# Changing a minibinder against an archaeal ACT domain-containing protein

The target is an ACT domain-containing protein from Archaea: MKEVRILTIDNRGRIVIPQIIRKSLGLTENSQLMLVADSETKEIKINPVGLDTDKKPIKLKITMDDIPGSLAKIASTFGKLGISLMYGESVIVEKDKTAIWTVISPTPDIPMDELKEILEKEGNAKKVEIEENL

The starting minibinder has 73 residues: EDEVELVLRLASGEHTHTFPANGVRGVRPAPSSDPDRLNVAVRLADGSFRAFSYRAEDFSRGRLSFFFRYRRR

The site spans helix and strand. The target's helical part presents Leu71, Ala72, Ala75, Ser76, Gly79 and Lys80. A loop containing Gly82 and Ser84 then leads into a strand that runs through Leu85, Met86, Tyr87, Gly88 and Ser90, while Asp66 and Trp101 join the site from elsewhere in the chain.

All structures and outcomes here come from computation, and none from experiment. Each mutant is compared with the parent, meaning the best design so far.

## R43P

What happens when proline replaces Arg43 in the binder's fourth strand? R43P is expected to make little difference. The arginine only grazes target Ser84, and the proline makes no lasting contact, so there seems to be little to lose. Proline often disrupts strands, yet here it is tolerated, even though binder Phe68 loses its packing against target Met86. The starting design remains the parent.

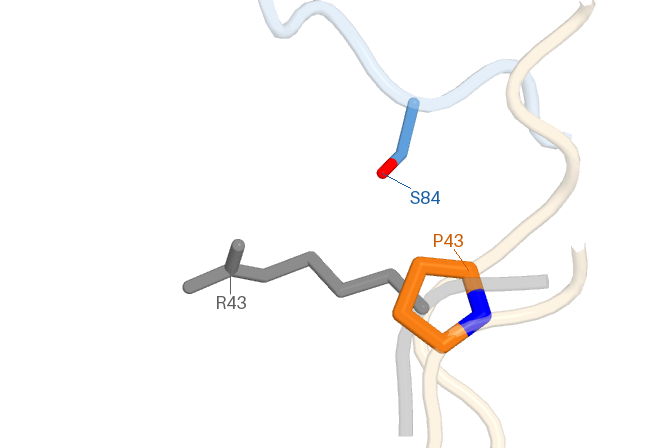
R43P is shown near target Ser84, with the old side chain in gray, the new one in orange and the target in blue. These views use one predicted model apiece and draw its polar contacts as dashes; the text goes by what most predictions agree on, which may be fewer bonds.

## S65N

Can asparagine stand in for Ser65 in the binder's sixth strand? This change is expected to hurt. Serine hydrogen-bonds to the backbone of target Ser90, whereas the mutant cannot be placed reliably, leaving its contacts unknown. Both side chains are polar, but the longer amide may not fit where a small hydroxyl does. Serine stays.

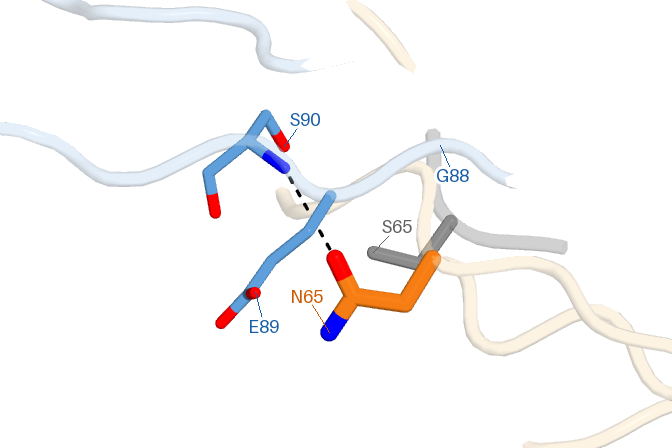
S65N is shown beside target Gly88, Glu89 and Ser90.

## R61H

Does it matter if Arg61, in a binder loop, becomes histidine? The prediction for R61H is about level with the parent. Arginine's salt bridge to target Asp96 gives way to a hydrogen bond and packing with target Asp66, and binder Phe68 again loses its packing on target Met86. One acidic partner may simply compensate for the other. The change is not carried forward.

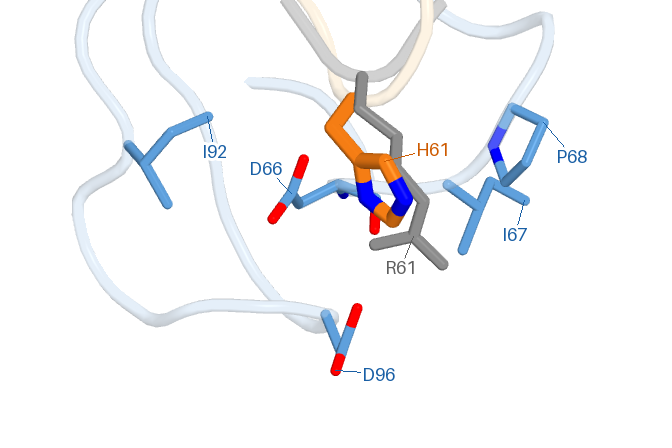
R61H is shown with target Asp66, Ile67, Pro68, Ile92 and Asp96.

## L64F

What does an aromatic ring do in place of the binder's loop residue Leu64? It is expected to help. Leucine lies against target Leu71 and Trp101, with backbone hydrogen bonds to target Ser90 and Trp101. Phenylalanine keeps all of this and also reaches target Ala75, while neighbouring binder Ser65 gains a hydrogen bond to target Ser90. The larger side chain probably fills this hydrophobic patch more completely. The L64F mutant becomes the parent.

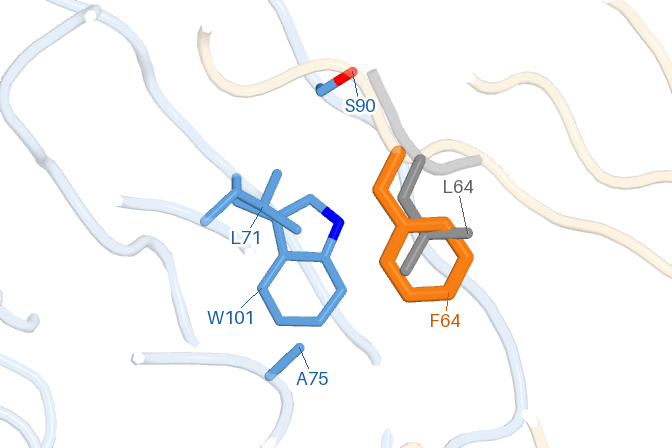
L64F is shown among target Leu71, Ala75, Ser90 and Trp101.

## A30S

What comes of adding a hydroxyl to Ala30 in the binder's third strand? A30S should neither help nor hurt, by prediction. Alanine has no consistent contact with the target, and serine merely brushes target Ser76 and Gly79. With no hydrogen bond across the interface, the hydroxyl appears to add little. The parent keeps alanine.

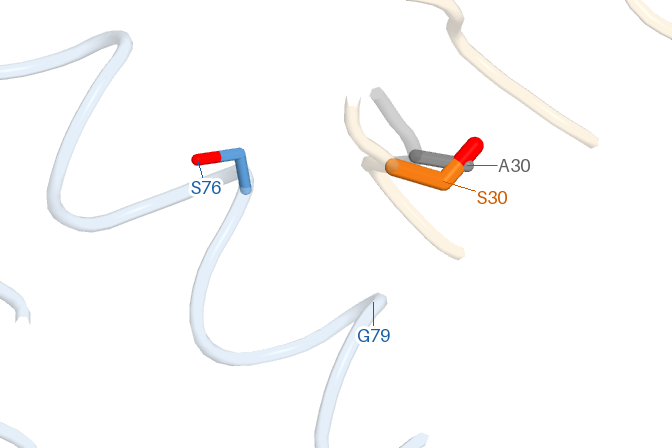
A30S is shown near target Ser76 and Gly79.

## V27L/G62S

How does the binder fare with leucine at strand position 27 and serine at loop position 62? Together, these changes are expected to help. Leu27 keeps valine's main-chain hydrogen bond with target Leu85. Ser62 keeps glycine's backbone bond to target Ser90 and adds a hydrogen bond to target Asp66, although binder Phe59 loosens from target Leu71.

A hydroxyl suits a carboxylate, so the new bond is a plausible explanation, but neither change is tested alone and the credit belongs to the pair. Both join L64F in the parent.

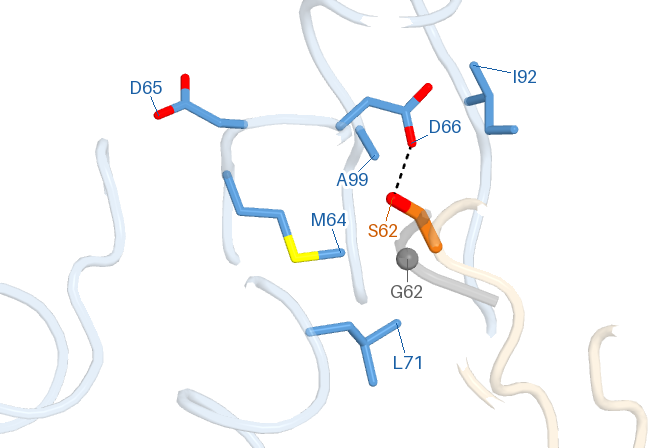
G62S is shown with surrounding target residues, including Asp66, Leu71 and Ile92.

## R28M

Can methionine, long but uncharged, do the work of Arg28 in the binder's third strand? R28M is expected to hurt badly. Arginine rests against target Gly79 and Gly82 and hydrogen-bonds to the Gly82 backbone and to Ser84. Methionine touches target Gly82 and Ile83 but makes neither bond. Binder Arg43 picks up a bond to target Ser84, while binder Ser65 loses the bond it had gained to target Ser90. This target loop seems to need arginine's polar tip as well as its length, and arginine stays.

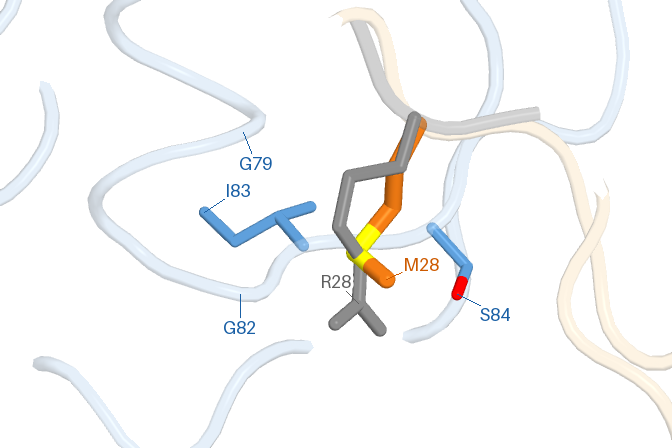
R28M is shown against target Gly79, Gly82, Ile83 and Ser84.

## P29N

And if the next binder residue, Pro29, becomes asparagine? The change is expected to hurt a great deal. Proline nestles against target Ala75 and Leu85, bridging helix and strand, while the mutant yields no trustworthy arrangement of the complex. A polar amide probably suits these nonpolar neighbours poorly, and the ring's restraint on the backbone may matter too. Proline is retained.

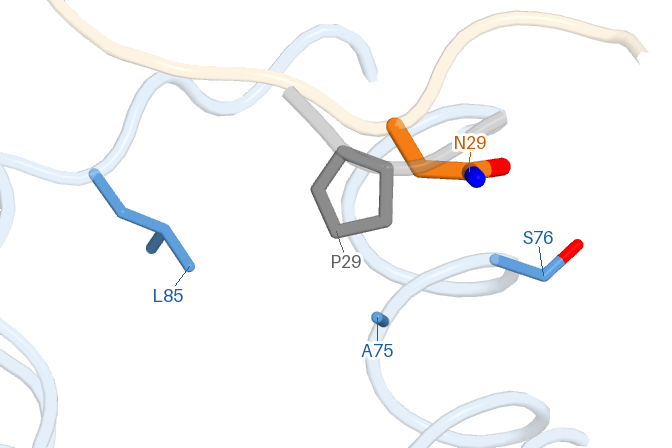
P29N is shown with target Ala75, Ser76 and Leu85.

## A56L

What follows from enlarging the binder's loop residue Ala56 to leucine? A56L is expected to help. Alanine has no stable contact with the target, and leucine just reaches target Ala72. Elsewhere, binder Phe66 stops packing against target Met86. A little extra hydrophobic cover on the helix may contribute, but so light a contact does not fully explain the gain. The parent now carries V27L/A56L/G62S/L64F.

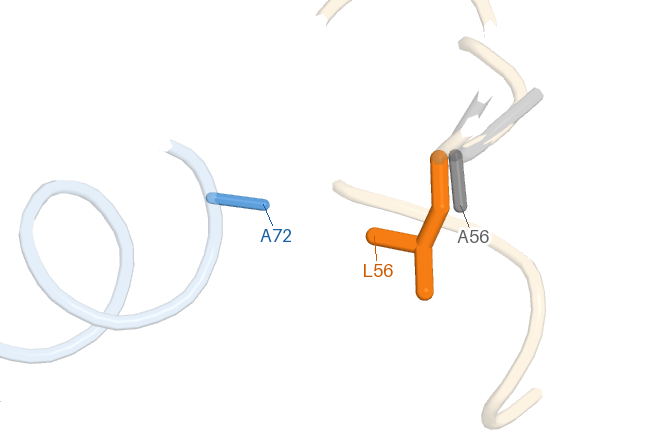
A56L is shown beside target Ala72.

## F59I

Is isoleucine interchangeable with Phe59 in the same binder loop? No, this swap is expected to hurt severely. The ring only skims target Leu71, and isoleucine skims target Ala72 instead. The larger differences lie elsewhere: binder Pro29 loses its main-chain hydrogen bond with target Gly79, binder Leu38 its packing on target Ser76, and binder Phe64 its packing on target Ala75. Phe59 may therefore brace the binder in a shape that fits the helix, and it stays.

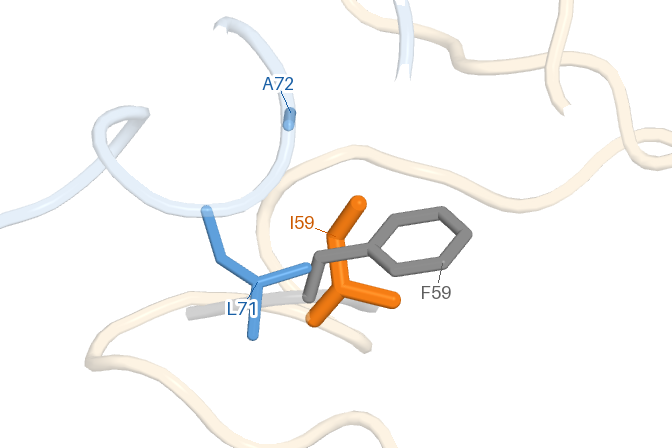
F59I is shown near target Leu71 and Ala72.

## F64V/F66D

What if binder Phe64 becomes valine while Phe66, in the sixth strand, becomes aspartate? The pair is expected to hurt greatly. In the parent, Phe64 covers target Leu71, Ala75 and Trp101, while Phe66 lies across target Leu85, Tyr87 and Gly88 and pairs its backbone with Gly88. The mutant's position on the target is too uncertain to read. Shrinking one hydrophobic side chain and charging the other probably undermines the core of the interface, though their shares cannot be separated. Neither change is kept.

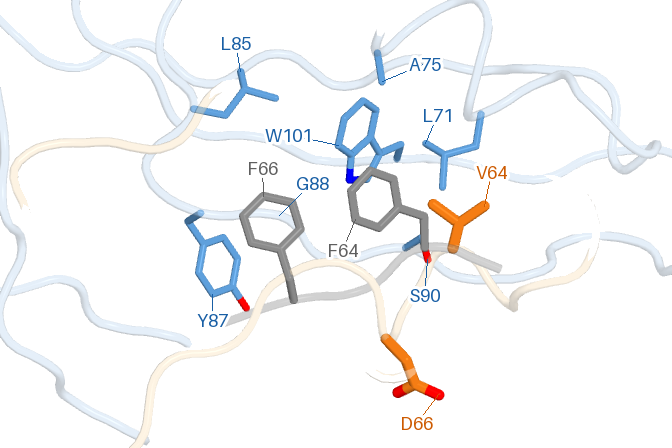
F64V/F66D is shown with target Leu71, Ala75, Leu85, Tyr87, Gly88, Ser90 and Trp101.

## S62F/R72K

Where do phenylalanine at binder position 62 and lysine at position 72, near the chain's end, leave the design? They are expected to hurt it considerably. Phe62 retains the backbone bond to target Ser90 and packs against target Ile92, but serine's bond to target Asp66 is gone. Position 72 trades a faint contact with target Met1 for one with target Ser24.

Farther away, binder Pro29 loses its bond with target Gly79, and binder Pro31 comes off target Ser76 and Lys80. The bulky ring might shift the binder, but a role for the lysine cannot be excluded. The parent stands.

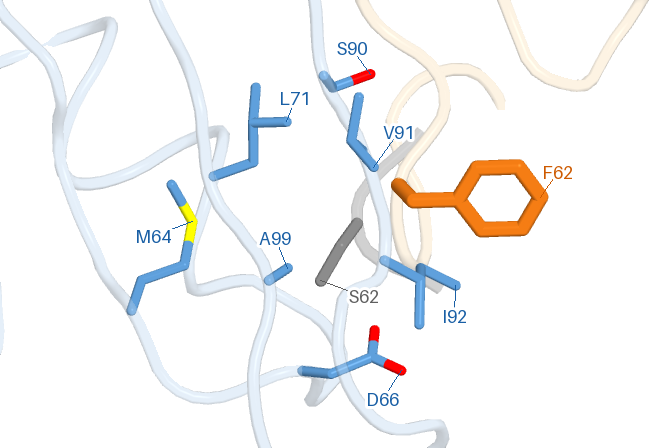
S62F is shown among target residues including Asp66, Leu71, Ser90 and Ile92.

## R25K

Does the type of positive side chain matter at position 25 in the binder's third strand? R25K is expected to be neutral. Arginine and lysine alike make only glancing contact with target Ser84, which fits a peripheral position that tolerates a conservative swap. Binder Arg72 gains a hydrogen bond to the backbone of target Ser24 without evident benefit. The parent is unchanged.

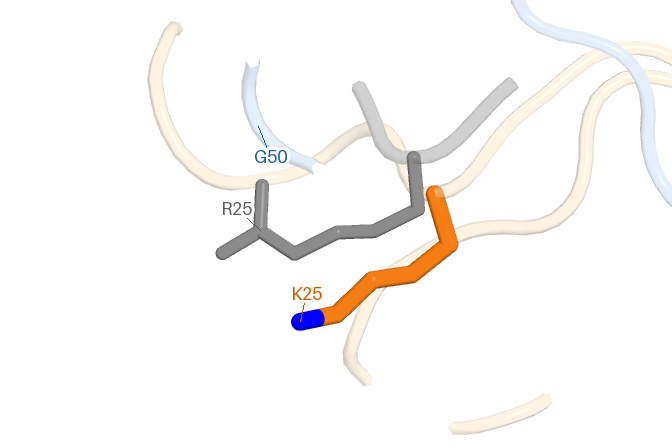
R25K is shown with target Gly50.

## V24S/S65H

What about serine at the binder's loop position 24, combined with histidine at 65? This combination is expected to hurt. Position 24 moves from a light touch on target Gly50 to one on target Asp52. His65 packs against target Glu89 and Ser90 and still bonds to the Ser90 backbone, but lacks serine's additional bond to that residue.

Binder Arg25 gains packing on target Gly50, while binder Arg28 and Pro29 lose contacts with target Gly79, and binder Pro31 leaves target Ser76. Taken with S65N, this suggests that position 65 prefers a small side chain, although V24S may contribute. Both changes are dropped.

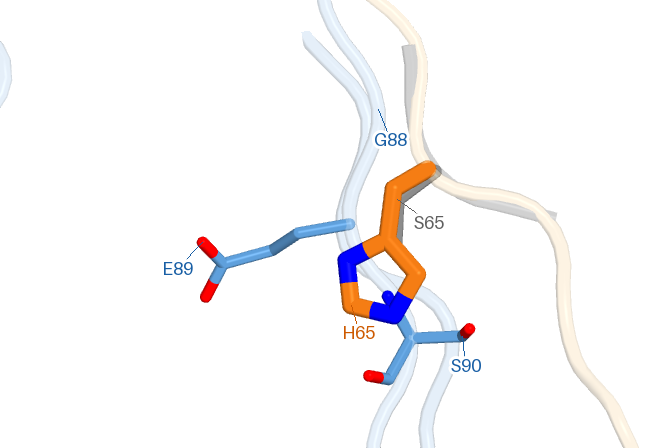
S65H is shown beside target Gly88, Glu89 and Ser90.

## F68Y

How does a hydroxyl on Phe68, in the binder's sixth strand, affect the design? F68Y is expected to hurt. Phenylalanine lightly touches target Leu85 and Met86, whereas tyrosine packs more fully on Met86, and binder Arg72 gains hydrogen bonds to target Ser24. These added contacts do not explain the decline. Phenylalanine stays.

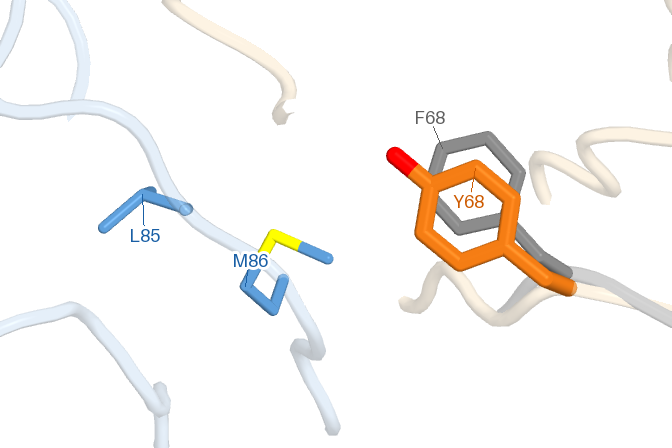
F68Y is shown near target Leu85 and Met86.

## L27D

Can binder position 27 take an aspartate? L27D is expected to hurt sharply. Leucine hydrogen-bonds to target Leu85 through its main chain, which aspartate could do in principle, yet no dependable placement emerges for the mutant. Valine and leucine both support this pairing, so a hydrophobic side chain may hold the strand in position where a charged one cannot. Leucine is kept.

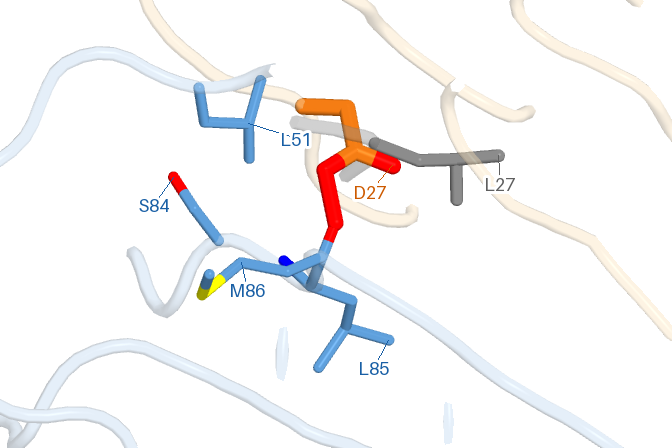
L27D is shown with target Leu51, Ser84, Leu85 and Met86.

## V27L/A56L/G62S/L64F

The best design overall carries V27L/A56L/G62S/L64F. It is predicted to be far better than the start, and its interface is modelled with confidence.

Its sequence is: EDEVELVLRLASGEHTHTFPANGVRGLRPAPSSDPDRLNVAVRLADGSFRAFSYRLEDFSRSRFSFFFRYRRR

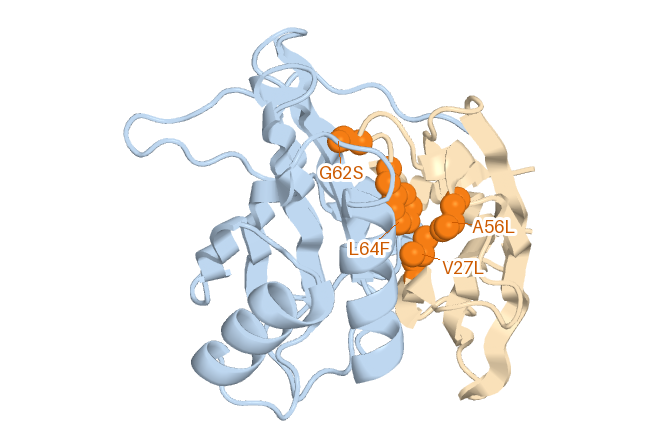
The whole final complex is shown with the target in pale blue, the binder in pale orange and the V27L/A56L/G62S/L64F side chains as orange spheres.

What, then, does this target want from a binder? The predictions favor an aromatic core, with binder Phe64 against target Leu71, Ala75 and Trp101, and binder Phe66 and Phe67 on the strand around target Tyr87. Main-chain hydrogen bonds tie binder positions 27 and 66 to target Leu85 and Gly88. Along the target helix, the models place nonpolar binder residues Pro29, Pro31 and Leu38, and they favor Leu56 and Phe59 despite their light contacts.

The favored polar contacts are specific: arginine at binder position 28 for target Gly82 and Ser84, and serine at 65 for target Ser90. Serine at 62 reaches target Asp66, though its benefit is seen only together with binder Leu27. Binder positions 25, 30, 43 and 61 tolerate the changes tried.

The predictions argue against a negative charge at binder position 27, removing the polar tip at 28, an amide at 29 or 65, losing the ring at 59, and tyrosine at 68. On the less direct evidence of paired changes, they also discourage bulk at 62 and giving up the rings at 64 and 66 together.